Antibody variants against a DUF982 protein

A phenylalanine sits on a helix of the target, a DUF982 domain-containing protein from Rhodobacterales, with an arginine about a turn away on either side. The starting antibody Fv is modelled against this patch. All structures and binding effects described here come from computation, and none has been measured.

Target: MTSEPLSPTPLTLELADPKRLIFESFRIEGITPEECRSIFVDWALSLPEGVDAADAARLLLETHAPKAQAAGEAGHPMVKVLVEGATAARTTPRRKGGRAGRFAEME

Starting design: VH: QVQLVQSGAEVKKPGASVKVSCKASGYTFTEANIHWVRQAPGQGLEWMGRILLGLNKPKYAPRLQDRVTMTRDTSTSTVYMELSSLRSEDTAVYYCARELPDEGLDYWGQGTTVTVSS VL: DVVMTQSPLSLPVTLGQPASISCKSSQSLLDTEGSNLLHWFQQRPGQSPRRLIYKVSNRASGVPDRFSGSGSGTDFTLKISRVEAEDVGVYYCMQSVQTPYTFGQGTRLEIK

The prefixes H: and L: mark the antibody's heavy and light chains, and target residues have no prefix. Numbering runs sequentially along each chain. Each trial modifies the incumbent, the best design so far, and is compared with it.

1. What does L:S96Q do in CDR-L3? Prediction: It ranks lower than the start. The serine has a backbone-mediated hydrogen bond with R27, while the glutamine variant cannot be placed reliably on the target. The longer side chain may disturb the loop, though no contacts are available to confirm this.

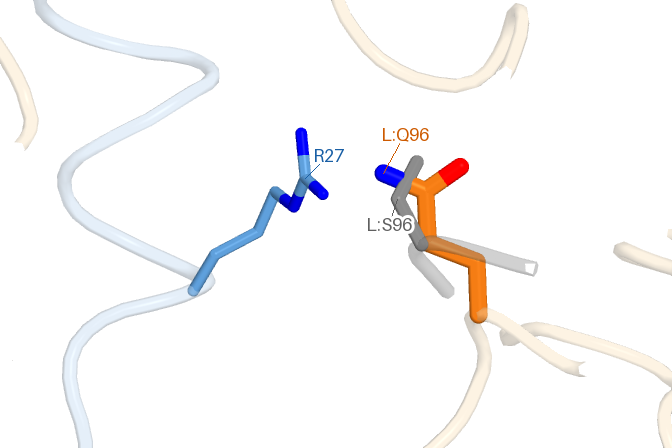
L:S96Q beside R27, with the old side chain gray, the new one orange and the target blue. These views use one predicted model apiece and draw its polar contacts as dashes; some don't hold up in repeat predictions, and the text doesn't count them.

2. How does L:T32K/L:E33D fare in CDR-L1? Prediction: The pair is less likely to bind, by the model. L:T32 hydrogen-bonds with H64 and K67, while L:E33 lies against L13, F23 and H64 and forms a salt bridge with R20. The variant's position is uncertain, and neither change can be blamed alone.

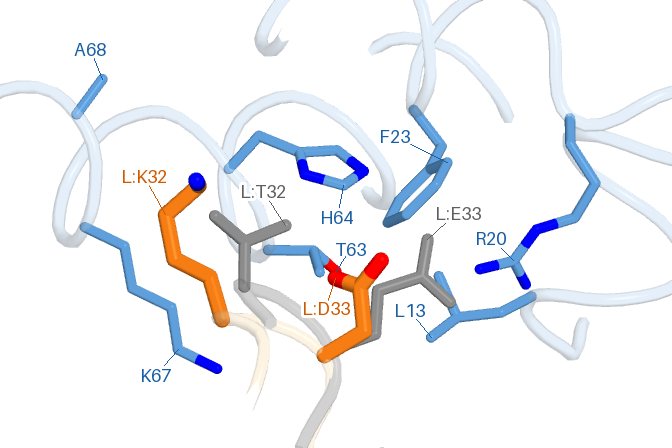
L:T32K/L:E33D overlaid on the incumbent's pose, near L13, R20, F23, H64 and K67.

3. What follows from H:P101F in CDR-H3? Prediction: Computed affinity falls. Proline nestles against R20, F23 and E24, whereas phenylalanine yields no dependable binding arrangement. The compact, rigid proline may fit where an aromatic ring does not.

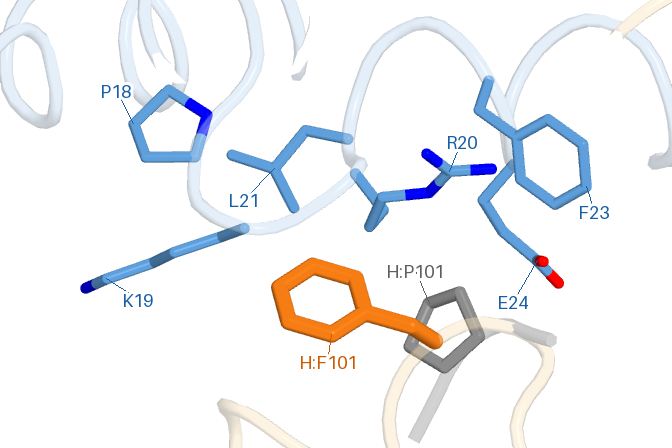
H:P101F overlaid on the incumbent's pose, near R20, F23 and E24.

4. How does H:L55W in CDR-H2 compare? Prediction: It is expected to diminish binding, so the start remains the incumbent. Leucine rests on E35 and I39. Tryptophan may be too bulky here, although its modelled complex is too uncertain to tell.

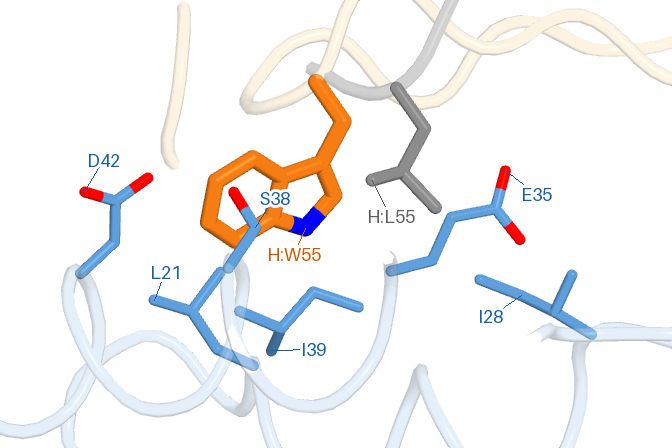
H:L55W with I28, E35, I39 and D42.

5. What happens with H:G54R/L:T32S, in CDR-H2 and CDR-L1? Prediction: The pair ranks far higher and becomes the incumbent. Where glycine has no lasting contact, arginine reaches L21 and forms a salt bridge with D42. Serine, like threonine, hydrogen-bonds to H64 and touches K67. The arginine's new contacts are a plausible source of the gain, but neither change is tested alone.

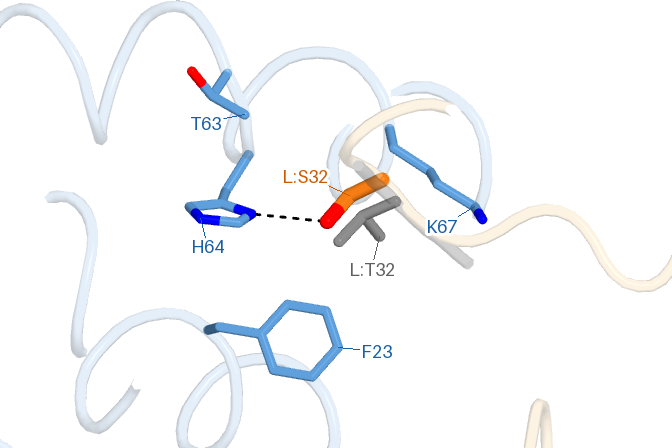
L:T32S with F23, T63, H64 and K67.

6. What does H:P101F do in this new background? Prediction: It again ranks lower. Phenylalanine contacts K19 and R20, giving up proline's fit against F23 and E24. Elsewhere, L:L30 loses its backbone hydrogen bond with K67, L:E33 loses its packing with H64, and L:K55 approaches the similarly charged R20. The ring seems to unsettle the wider interface.

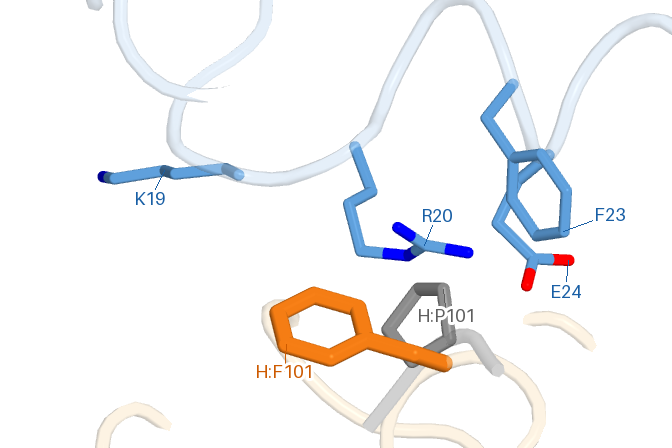
H:P101F with K19, R20, F23 and E24.

7. Does L:E33L, which removes a CDR-L1 charge, alter the ranking? Prediction: It ranks about level, and the incumbent stays. Leucine gives up L13 and the R20 salt bridge, but keeps F23 and H64 and adds K67. Nonpolar contact may make up for the missing charge pair.

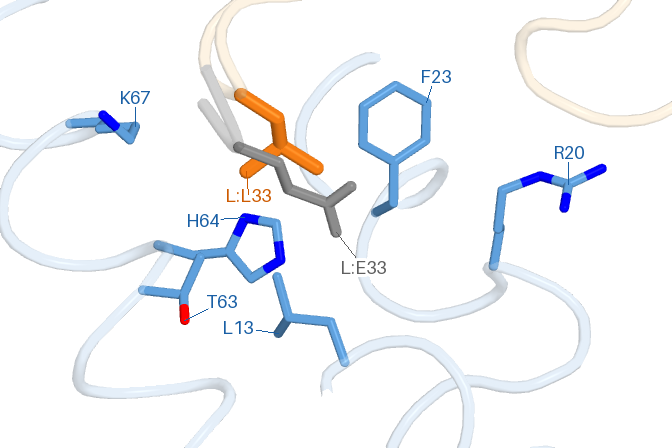
L:E33L with L13, R20, F23, H64 and K67.

8. What is the effect of H:E31T in CDR-H1? Prediction: Modelled affinity falls. Glutamate lies along K19 and pairs with its charge, whereas the short, neutral threonine makes no consistent contact. Losing that salt bridge is the likely cost.

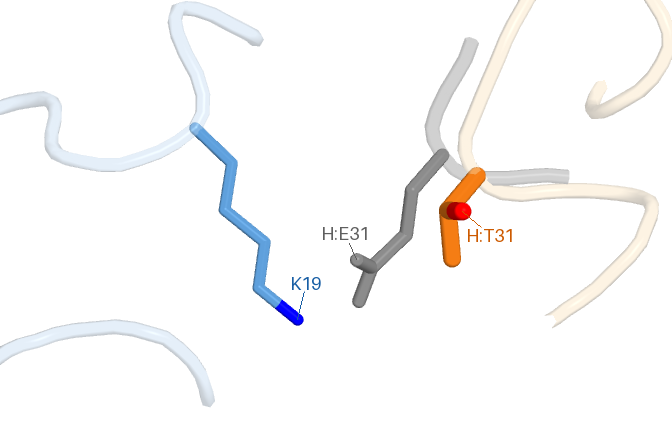
H:E31T beside K19.

9. How does L:S32V fare in CDR-L1? Prediction: Computed affinity is essentially unchanged, and serine stays. Valine cannot supply the side-chain hydrogen bond to H64, yet it still sits against H64 and K67. A small side chain apparently serves with or without a hydroxyl.

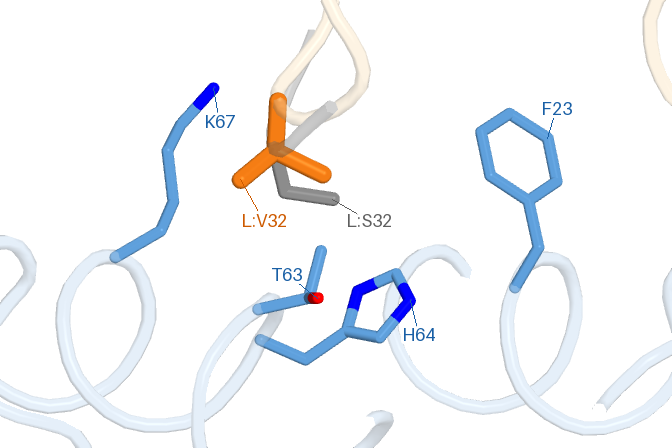
L:S32V with F23, T63, H64 and K67.

10. What about L:T99M in CDR-L3? Prediction: It ranks about the same and is not carried forward. Threonine only grazes E29, and methionine finds no regular partner, suggesting that this position lies at the margin of the interface.

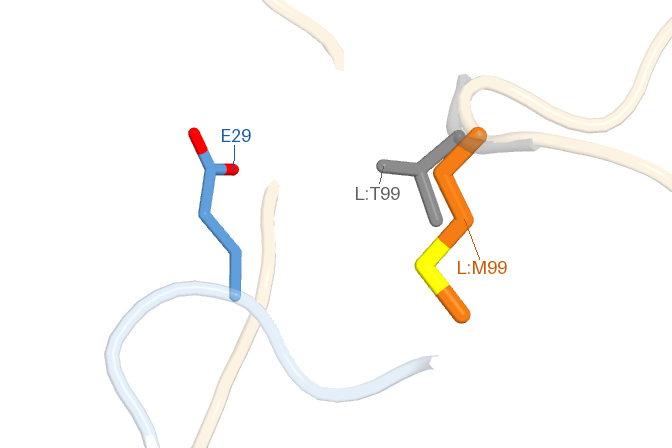
L:T99M beside E29.

11. Where does H:E31Y/H:L52D, spanning CDR-H1 and CDR-H2, rank? Prediction: It ranks lower. Tyrosine loses the K19 salt bridge, and aspartate scarcely reaches I28, which leucine had covered. H:L55 also shifts from I39 to I28. A carboxylate is probably a poor partner for isoleucine, but its share of the loss cannot be separated from the tyrosine's.

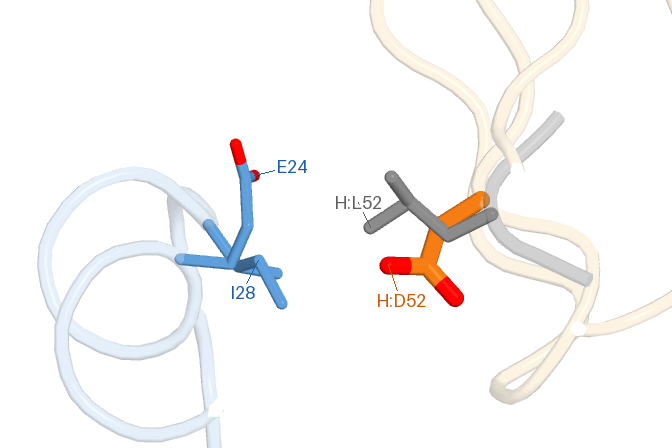
H:L52D with E24 and I28.

12. What comes of H:E31D, which shortens the CDR-H1 acid? Prediction: It is predicted to boost binding and joins the incumbent. Aspartate keeps both the packing and the salt bridge with K19, which threonine and tyrosine lack. The contacts do not explain its advantage over glutamate: H:R54 now lies near the positive K19, and the bond between L:L30 and K67 disappears.

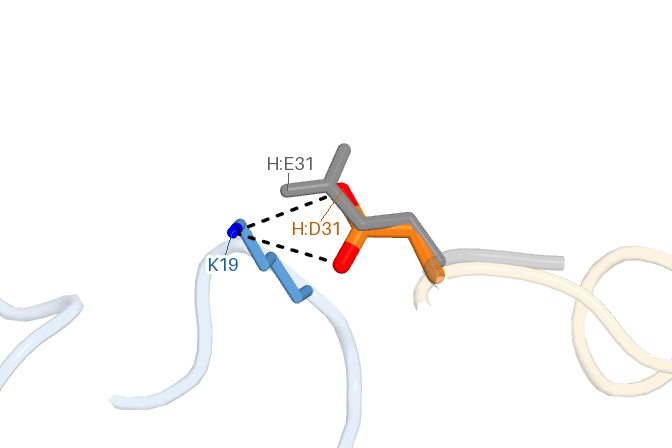
H:E31D beside K19.

13. How does H:D102G in CDR-H3 compare? Prediction: Modelled affinity rises, and the change is carried forward. Aspartate forms a salt bridge with R20 and touches F23, while glycine merely brushes both. However, H:P101 gains a backbone hydrogen bond with R20, L:L30 regains its bond with K67, and L:S32 settles against H64. Glycine may give the neighbouring residues room to sit better.

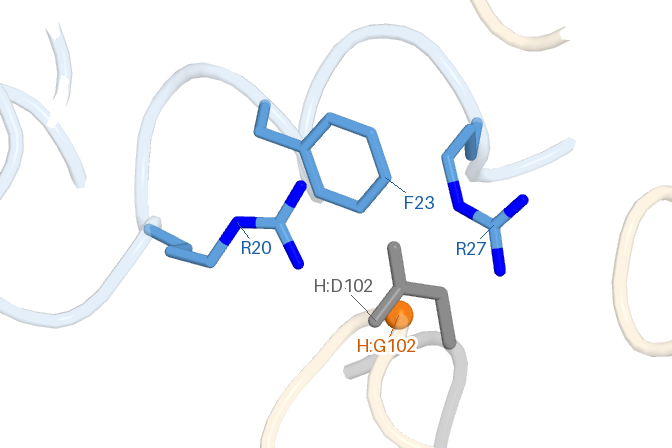
H:D102G with R20, F23 and R27.

14. What does H:L55N/H:G102I do across CDR-H2 and CDR-H3? Prediction: The pair is far less likely to bind, by the model. Asparagine retains little of leucine's contact with E35 and I39. Isoleucine presses against R20 and F23, and the light chain gains contacts, but H:D31 loses K19 and H:N33 loses its hydrogen bond to E24. Weaker packing at H:55, displacement by bulk at H:102, or both could be responsible.

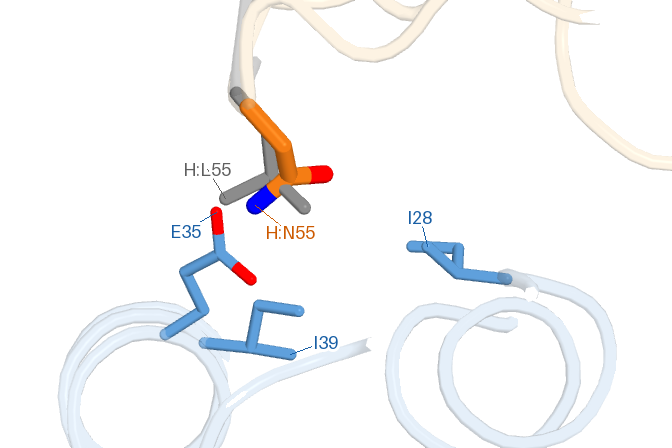
H:L55N with I28, E35 and I39.

15. What results from H:K57G in CDR-H2? Prediction: It is expected to diminish binding. Lysine lies against I28 and E35 and forms a salt bridge with the latter. Glycine does neither, which suggests that the long, positive side chain is useful here.

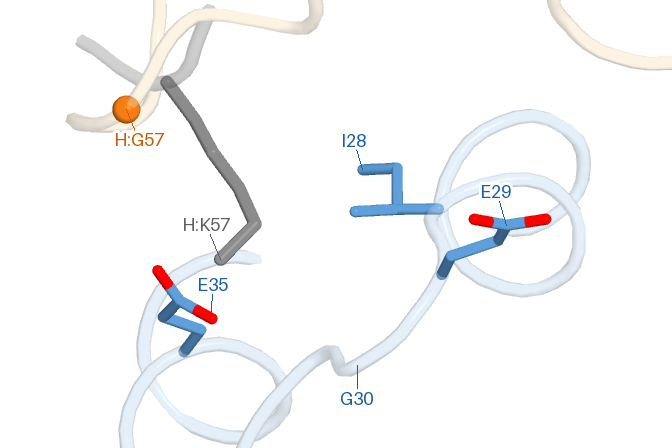
H:K57G with I28, E29, G30 and E35.

16. How does H:R54L/L:S32F fare, in CDR-H2 and CDR-L1? Prediction: Computed affinity falls steeply. Leucine touches I39 and D42 but lacks arginine's salt bridge and L21 contact. Phenylalanine stays with K67 and loses H64, while L:L30 loses its K67 bond. The result fits a role for the D42 charge pair, although the bulky ring may also contribute.

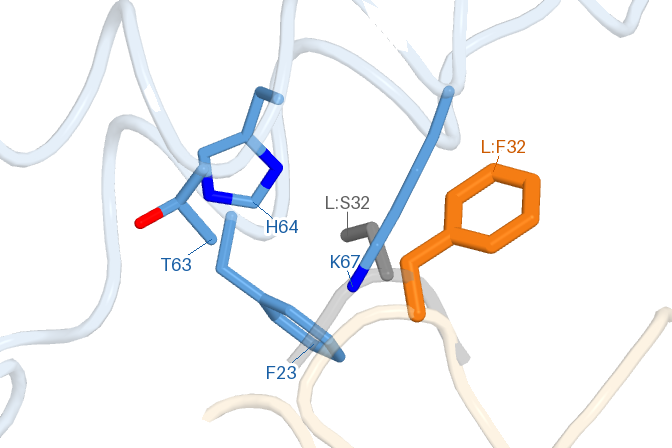
L:S32F with F23, T63, H64 and K67.

17. What is the effect of L:D31N in CDR-L1? Prediction: It ranks lower, and the incumbent stays. Aspartate rests against F23, whereas the similarly sized asparagine only skims R20, F23 and K67. The negative charge may help position the loop near these basic residues, though no salt bridge is seen.

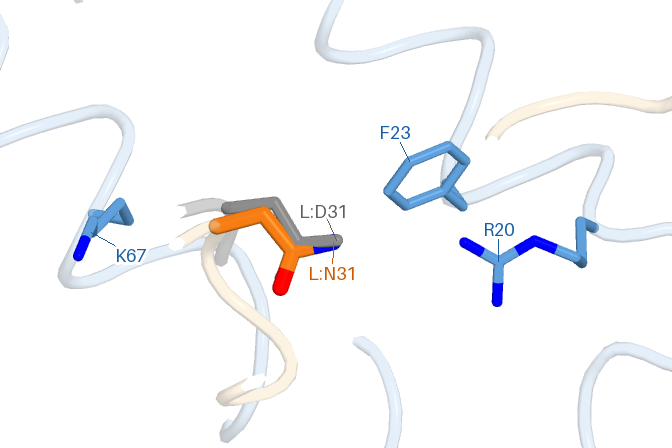
L:D31N with R20, F23 and K67.

The best design overall comes from trial 13 and carries H:E31D/H:G54R/H:D102G/L:T32S. It ranks far higher than the start, and its interface is modelled with confidence.

Final design: VH: QVQLVQSGAEVKKPGASVKVSCKASGYTFTDANIHWVRQAPGQGLEWMGRILLRLNKPKYAPRLQDRVTMTRDTSTSTVYMELSSLRSEDTAVYYCARELPGEGLDYWGQGTTVTVSS VL: DVVMTQSPLSLPVTLGQPASISCKSSQSLLDSEGSNLLHWFQQRPGQSPRRLIYKVSNRASGVPDRFSGSGSGTDFTLKISRVEAEDVGVYYCMQSVQTPYTFGQGTRLEIK

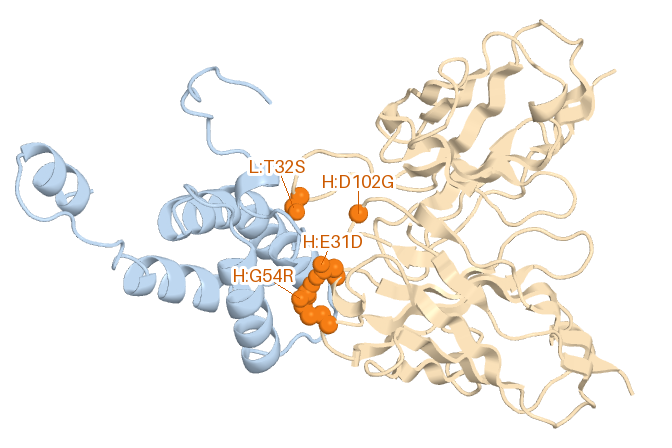
The whole final complex, with the target pale blue, the binder pale orange and side chains that differ from the start as orange spheres.

For this target, the predictions favor a close fit around F23, flanked by complementary charges. At the centre they prefer proline at H:101, glycine at H:102 and aspartate at L:31, while L:S96, L:V97 and L:Y101 hydrogen-bond with R27. Around it they favor an acid at H:31 for K19, preferably aspartate, and lysine at H:57 for E35. Arginine at H:54 for D42, and leucines at H:52 and H:55 for I28 and I39, also appear suitable, though that evidence comes mostly from paired changes. Near H64 there is more latitude, with serine or valine accepted at L:32 and glutamate or leucine at L:33. The predictions discourage large aromatics at H:55 and H:101, glutamine at L:96, and removing the charges that face K19 and E35.